Client: My target is the sulfur relay protein TusB/DsrH from Coprothermobacter: MSLIMVKFSPNGKMLNSLLFDAAMDGDDLLLIQDGVLYAVAKPELVDELKERGVNVYACKDDLIARGYDPSTVNANVVDYEGIVDLIEKNPKIIS

My starting nanobody, numbered sequentially, is: EVQLVESGGGLVQPGGSLRLSCTTSTSISSIDLVGWYRQAPGKQRELVASIQSKGGTYYADSMKGRFTISRDNARNTVFLEMNNLTTEDTAVYYCNAILEESDPDLAEYWGQGTQVTVSS

Predicted structure:
């Protein structure tokens, strides 16, 4: 069971595809920073991950900072304390 | 590379209306999300509205009911219809596009902005 953390890459590398492909049944996947825009721009990707058995989370503060109401995304919205809990409960972190 | 060109800004009296256009460069296979943002002098840039490729829309709470976002796929254009304008709507309005450049990596592009001034 792993925590997969997804954000935009500053260098434009294709690392996000490897992160999404690594997600398996029972894993937690957390969208942070510009990564929260995946939940807004591509809600179908969130649905696909959930169909795969992945627990998908999006950072509340990062959504609000970008102008989006957290209640409108199809991911579990977490604040900073929830992010710390995800990090603490997962023995392996992939980023 | 995606280029975004805004037009339709200008000077308008309070209570008036404007329609902003954001035209994308031709031959874009998909744009997942197009948004309008604005920045007034001395303020942070804020979302006004955005529209998904499949037609879903988002509006900032303060814009709801006065502004309408729409898209014309045949013209590669996203519109922002602004009604009942007040001086508080004075800002530079920016078009923003988010699209998948390299599956599944997203890229973000910004236009140069168009000035909207609401003054009597």
């Amino acid at each position: 069971m792993s925590l997969i953390m997804v954000k935009f890459s500053p260098n434009g590398k294709m690392l996000n595809s490897l992160l999404f492909d690594a997600a398996m049944d029972g894993d937690d996947l957390l969208l942070i920073q510009d990564g929260v825009l995946y939940a807004v721009a591509k809600p179908e990707l969130v649905d696909e991950l959930k169909e795969r058995g992945v627990n998908v989370y999006a950072c509340k503060d990062d959504l609000i900072a970008r102008g989006y109401d957290p209640s409108t995304v199809n991911a579990n919205v977490v604040d900073y304390e929830g992010i710390v809990d995800l990090i603490e409960k997962n023995p392996k972190i992939i980023s | 590379e995606v280029q975004l060109v805004e037009s339709g800004g200008g000077l308008v009296q309070p209570g008036g209306s404007l329609r902003l256009s954001c035209t994308t460069s031709t031959s874009i296979s998909s744009i997942d999300l197009v948004g309008w943002y604005r920045q007034a002098p001395g303020k942070q840039r804020e979302l006004v509205a955005s529209i998904q490729s499949k037609g879903g829309t988002y509006y900032a709470d303060s814009m709801k009911g006065r502004f309408t976002i729409s898209r014309d796929n045949a013209r590669n254009t996203v519109f922002l219809e602004m009604n009942n304008l007040t001086t508080e709507d004075t800002a530079v309005y920016y078009c923003n596009a988010i699209l998948e450049e390299s599956d599944p990596d997203l890229a973000e592009y910004w236009g140069q902005g168009t000035q909207v001034t609401v003054s009597s």

Consultant: Every structure and binding effect here is computed, not measured.

Client: Should I expect Ser53Arg and Gly56Lys in CDR2, with Pro104Phe in CDR3, to boost binding?

Consultant: No, expect a decline. Ser53 and Gly56 have no steady contacts to lose, but Pro104 rests against target Ser17 and Phe20, and its backbone hydrogen-bonds to target Tyr38. Phenylalanine may be too bulky there, though the candidate has no reliable pose to check.

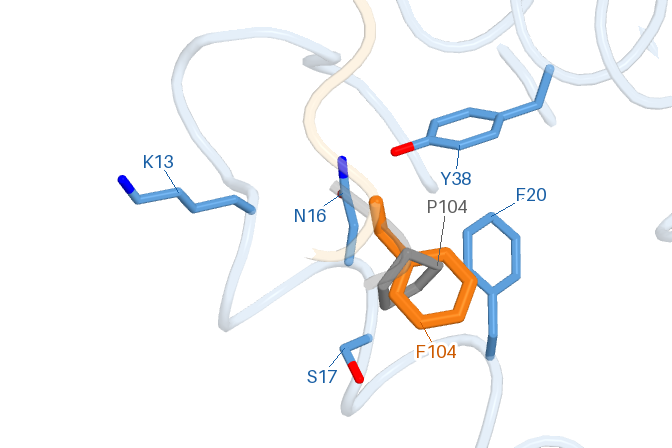
Pro104Phe near target Ser17, Phe20 and Tyr38, with the old side chain gray, the new one orange and target residues blue. The close-ups each come from a single predicted structure, whose polar contacts are dashed; the text counts only contacts that most of the models share.

Client: What is your verdict on Asp32Gln in CDR1: help, hindrance or neither?

Consultant: Neither, by prediction. Gln32 gives up the salt bridge to target Lys42 but lies against it and Ala41. The binder's Asp103 pairs with that lysine instead, perhaps compensating. The starting design remains the incumbent.

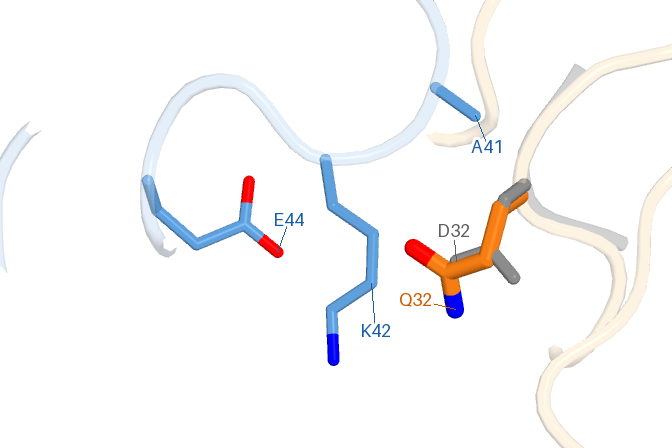
Asp32Gln beside target Ala41 and Lys42.

Client: Are Leu33Val, Ile98Asp and Asp105Thr bad news for binding?

Consultant: Yes, very bad news in the model. Leu33 in CDR1 covers target Val40 and Ala41. In CDR3, Ile98 touches target Leu37, and Asp105 hydrogen-bonds to target Met14 and Asn16. No dependable pose emerges; a charge against a nonpolar patch is one suspect among three changes.

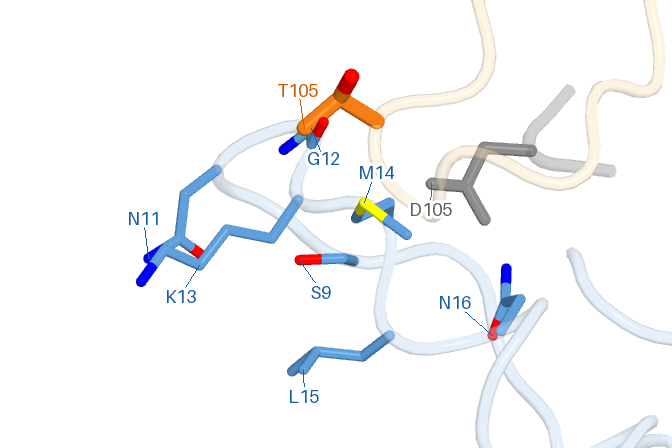
Asp105Thr, overlaid on the incumbent's pose, near target Met14 and Asn16.

Client: What would you expect from Tyr58Pro in CDR2?

Consultant: Much weaker binding, likely. Tyr58 lies against target Tyr68 and Thr72, and without it the placement becomes uncertain. Proline removes the aromatic surface and may also distort the binder's strand.

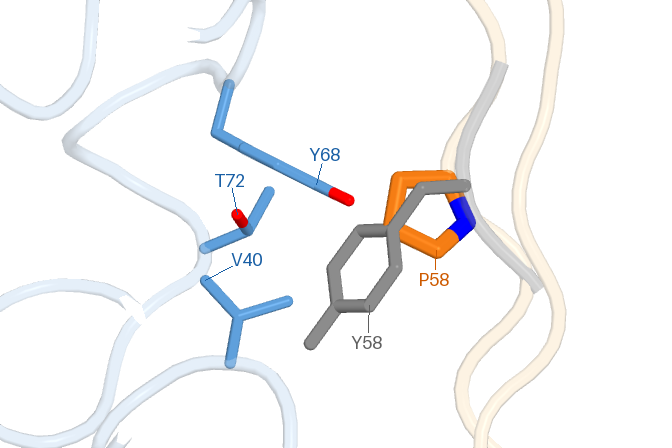
Tyr58Pro, overlaid on the incumbent's pose, near target Tyr68 and Thr72.

Client: Is binding gained or reduced with Asp32Gly, Ser50Lys and Gln52Ser?

Consultant: Sharply reduced, the prediction says. In CDR2, Ser50 hydrogen-bonds to target Tyr68, and Gln52 to the backbone of target Val40. Lysine may crowd the first site and serine fall short of the second, while glycine drops Asp32's salt bridge. With no credible pose, these remain guesses.

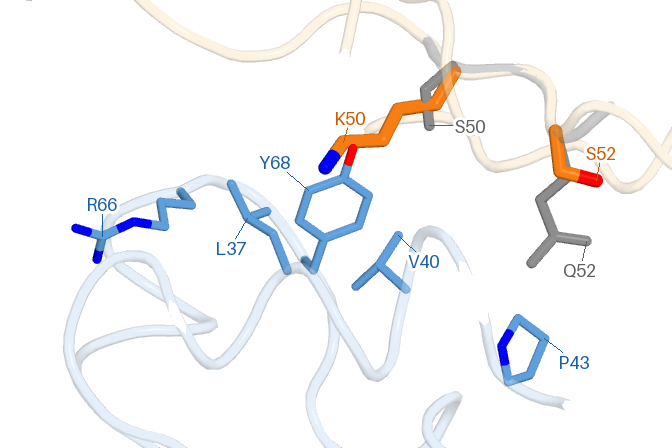
Ser50Lys and Gln52Ser, overlaid on the incumbent's pose, near target Val40 and Tyr68.

Client: Do Tyr58Trp and Asp105Met make the binder less effective?

Consultant: Yes, it is predicted to be less effective. Methionine cannot reproduce Asp105's side-chain hydrogen bonding around target Met14 and Asn16, and tryptophan may fit poorly against target Tyr68. The docking is unresolved, and either could be responsible.

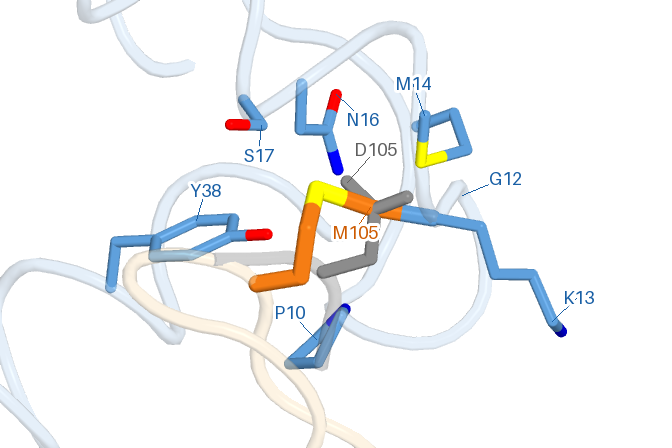
Asp105Met near target Met14, Asn16 and Ser17.

Client: Should I expect a boost from Leu33Lys, Gln52Asn and Leu106Gln?

Consultant: No, expect a steep decline. Leu33 meets target Val40 and Ala41, and Leu106 in CDR3 meets target Phe8 and Tyr38. Polar replacements probably suit those surfaces badly, and Asn52 has less reach toward Val40's backbone. No trustworthy pose separates these effects.

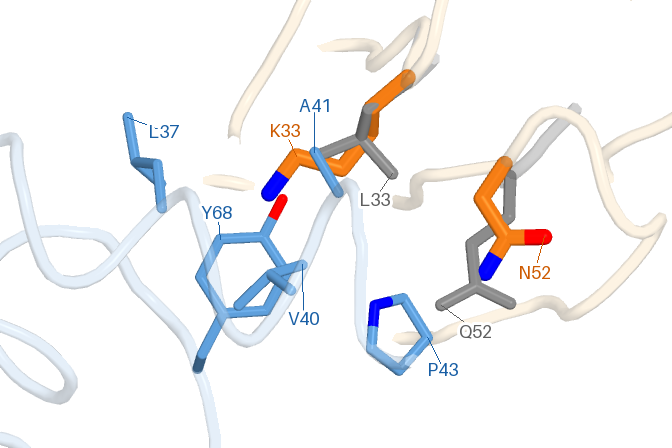
Leu33Lys and Gln52Asn, overlaid on the incumbent's pose, near target Val40 and Ala41.

Client: And your verdict on Asp32Leu?

Consultant: A predicted help. Leu32 trades the salt bridge with target Lys42 for contact with Ala41, whose methyl group plausibly favors a nonpolar neighbor. The binder's Tyr37 and Glu108 also engage target Arg66, although Ile98 leaves target Leu37. This becomes the incumbent.

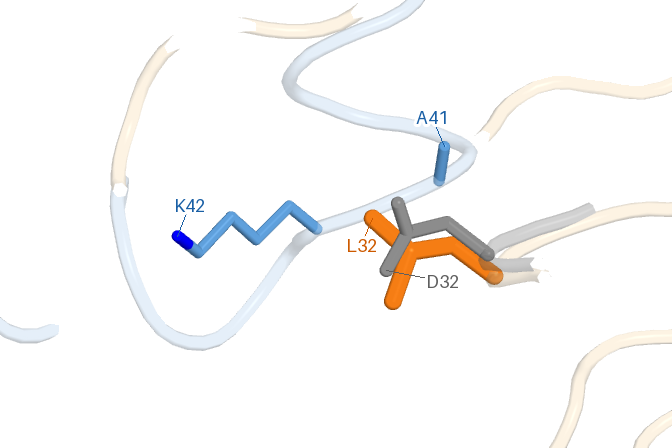
Asp32Leu beside target Ala41 and Lys42.

Client: Are Ser53Gln and Pro104Asn bad news?

Consultant: No, they are good news in the model. Asn104 keeps proline's contacts with target Ser17, Phe20 and Tyr38, reaches Leu45, and hydrogen-bonds to Lys42, though the binder's links to target Arg66 lapse. Position 53 still has no steady partner, so the new amide at 104 is the likelier cause. Both carry forward.

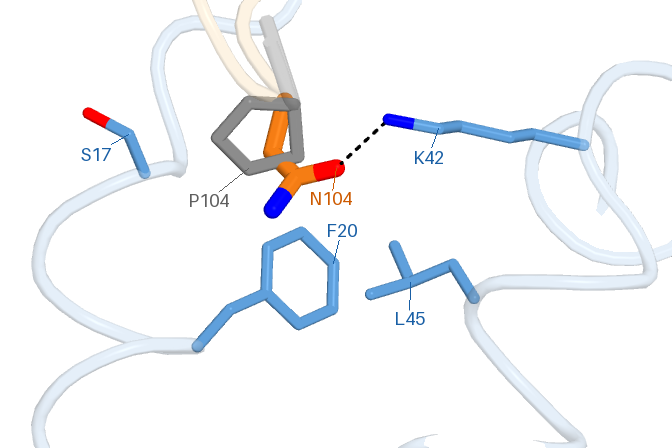
Pro104Asn among target Ser17, Phe20, Lys42 and Leu45.

Client: What would you expect from Glu101Gln, Leu106Met and Glu108His, all in CDR3?

Consultant: Weaker binding, likely. His108 replaces a like-charge encounter with target Asp34 with a hydrogen bond, but the pose shifts. Gln101 loses the salt bridge to target Lys13, Met106 loses the backbone bond to target Met14, and the binder's Glu100 separates from target Lys42. Those losses seem to outweigh the relief.

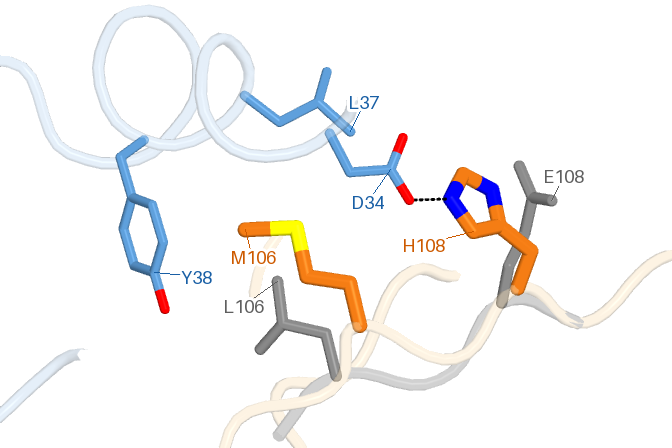
Leu106Met and Glu108His near target Asp34, Leu37 and Tyr38, with the old binder overlaid on the new pose.

Client: Is binding gained or reduced with Leu32Val and Tyr58Arg?

Consultant: Greatly reduced, as computed. In the incumbent, Leu32 touches target Ala41 and Lys42, while Tyr58 lies along target Tyr68, Asp69 and Thr72 and bonds to that loop's backbone. Valine is shorter and arginine lacks the ring; either might explain why no convincing pose appears.

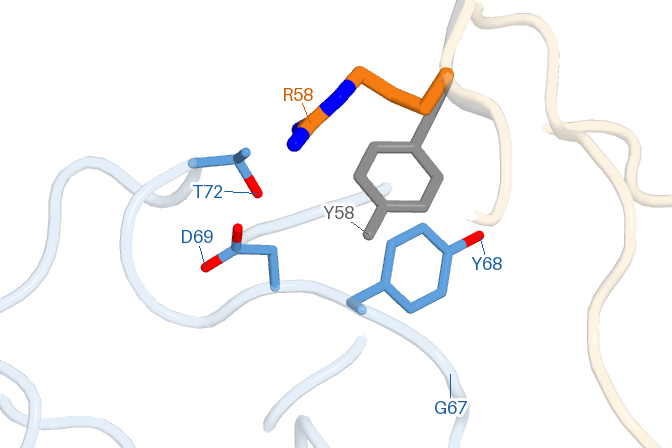
Tyr58Arg, overlaid on the incumbent's pose, near target Gly67, Tyr68, Asp69 and Thr72.

Client: Does Leu32Tyr make the binder less effective?

Consultant: Yes, far less, by prediction. This mutation alone leaves the docking uncertain. The space beside target Ala41 and Lys42 accommodates aspartate, glutamine and leucine, so a rigid ring is perhaps too large.

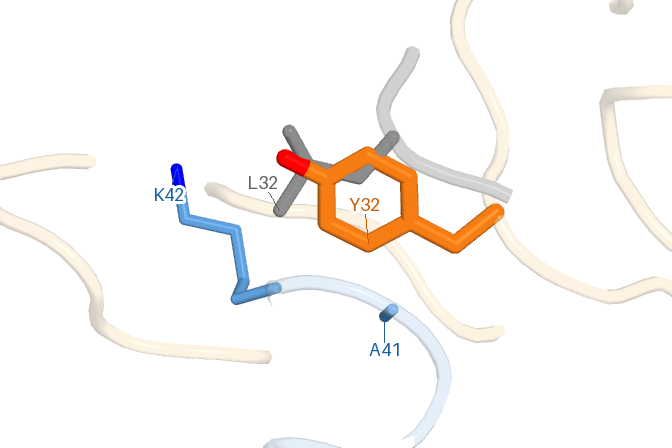
Leu32Tyr beside target Ala41 and Lys42.

Client: Should I expect Tyr58Ala, Glu101Gln and Leu106Phe to boost binding?

Consultant: No, expect a large drop. Ala58 retains only its contact with target Tyr68, losing the backbone hydrogen bonds. Gln101 lets go of target Lys13, and Phe106 keeps target Tyr38 but exchanges Met14 for Lys42. Several anchors seem to loosen together.

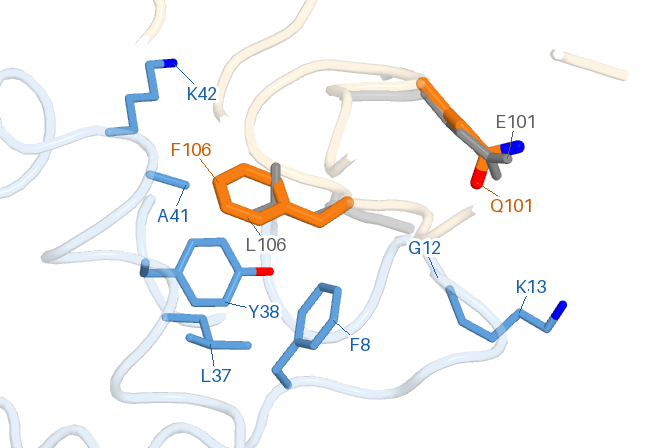
Leu106Phe and Glu101Gln near target Lys13, Tyr38 and Lys42.

Client: Is Ser50Asp a help, a hindrance or neither?

Consultant: Neither, really, in the model. Aspartate preserves serine's hydrogen bond to target Tyr68. The binder regains links to target Arg66 but loses some packing at Val40 and Thr72, apparently an even exchange. The incumbent keeps Ser50.

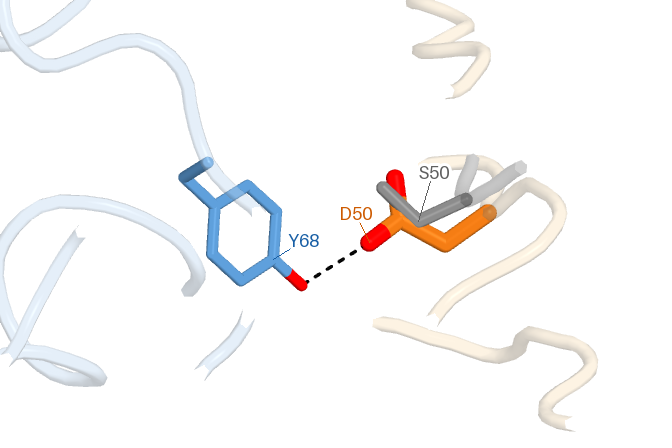
Ser50Asp beside target Tyr68.

Client: Are Ile98Val, Glu101Trp and Leu106Ile bad news?

Consultant: No, the prediction is good news. Val98 still touches target Ala41, and Ile106 keeps target Tyr38 while losing Met14. Trp101 replaces the salt bridge with packing against target Lys13 and Leu15, and the binder's Glu108 meets target Phe8 and Arg66. Burying the broad ring may help, but it is not tested alone. All three join the incumbent.

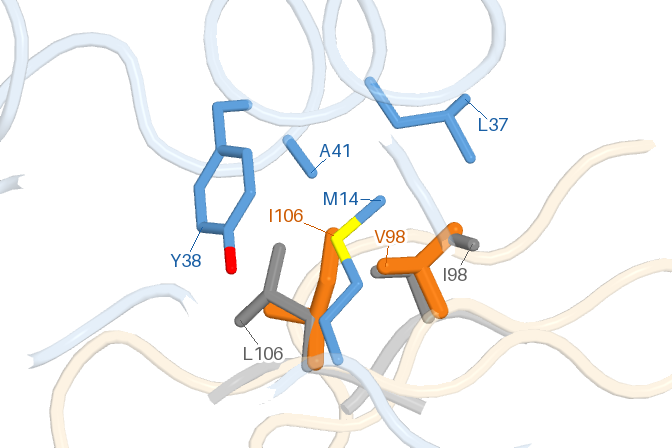
Leu106Ile and Ile98Val near target Met14, Leu37, Tyr38 and Ala41.

Client: What would you expect from Tyr58Ser and Trp101Glu?

Consultant: Weaker binding, probably. Ser58 loses Tyr58's hold on target Tyr68 and Asp69, and the binder's Ser50 loses its hydrogen bond. Glu101 restores the salt bridge to target Lys13 but gives up Leu15. The charge pair apparently cannot make up for two missing rings.

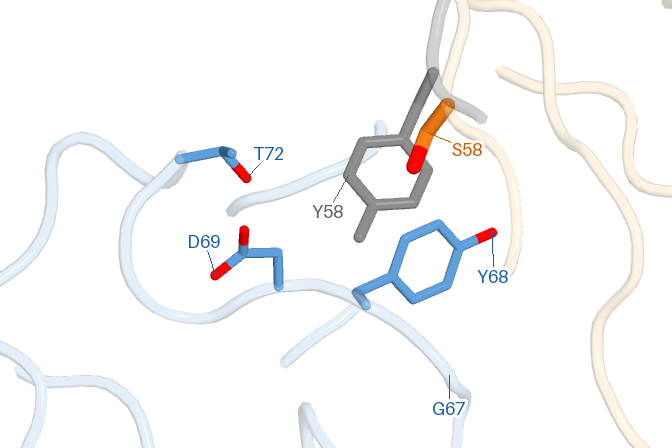
Tyr58Ser near target Gly67, Tyr68, Asp69 and Thr72.

Client: Which design comes out best?

Consultant: The incumbent, with Asp32Leu, Ser53Gln, Ile98Val, Glu101Trp, Pro104Asn and Leu106Ile. It has a confidently modelled interface and is predicted to bind far better than the start: EVQLVESGGGLVQPGGSLRLSCTTSTSISSILLVGWYRQAPGKQRELVASIQQKGGTYYADSMKGRFTISRDNARNTVFLEMNNLTTEDTAVYYCNAVLEWSDNDIAEYWGQGTQVTVSS

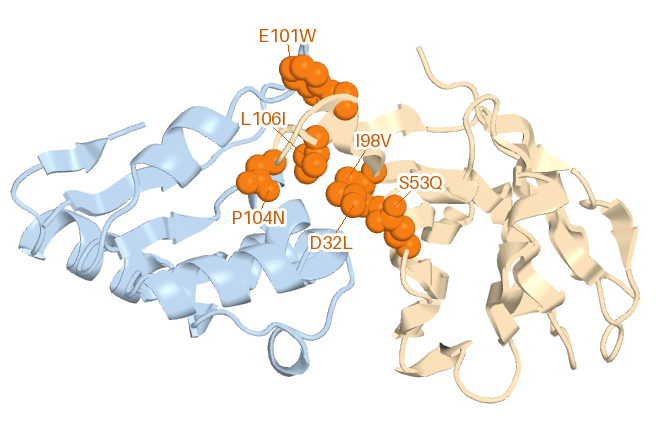
The whole final complex, target pale blue and binder pale orange, with side chains that differ from the start as orange spheres.

Client: What does this target want from a binder?

Consultant: The predictions favor modest nonpolar side chains over the target's Val40 and Ala41, supplied by binder Leu32, Leu33 and Val98. They favor Tyr58 against the target's Tyr68 loop, with a small hydrogen-bonding residue at binder position 50 and Gln52 reaching the target's Val40 backbone.

In CDR3, they favor Trp101 over target Lys13 and Leu15, and an aliphatic residue at 106 against target Tyr38. Polar groups do the rest: binder Glu100, Asp103 and Asn104 engage target Lys42, Asp105 bonds around target Asn16 and Ser17, and Glu108 pairs with target Arg66.

The clearest things to avoid are tyrosine at binder position 32 and proline at 58. Every other candidate replacing Tyr58 also fares worse, as do those putting charges at 33 or 98 or removing Asp105, but those warnings are softer because the mutations come in groups.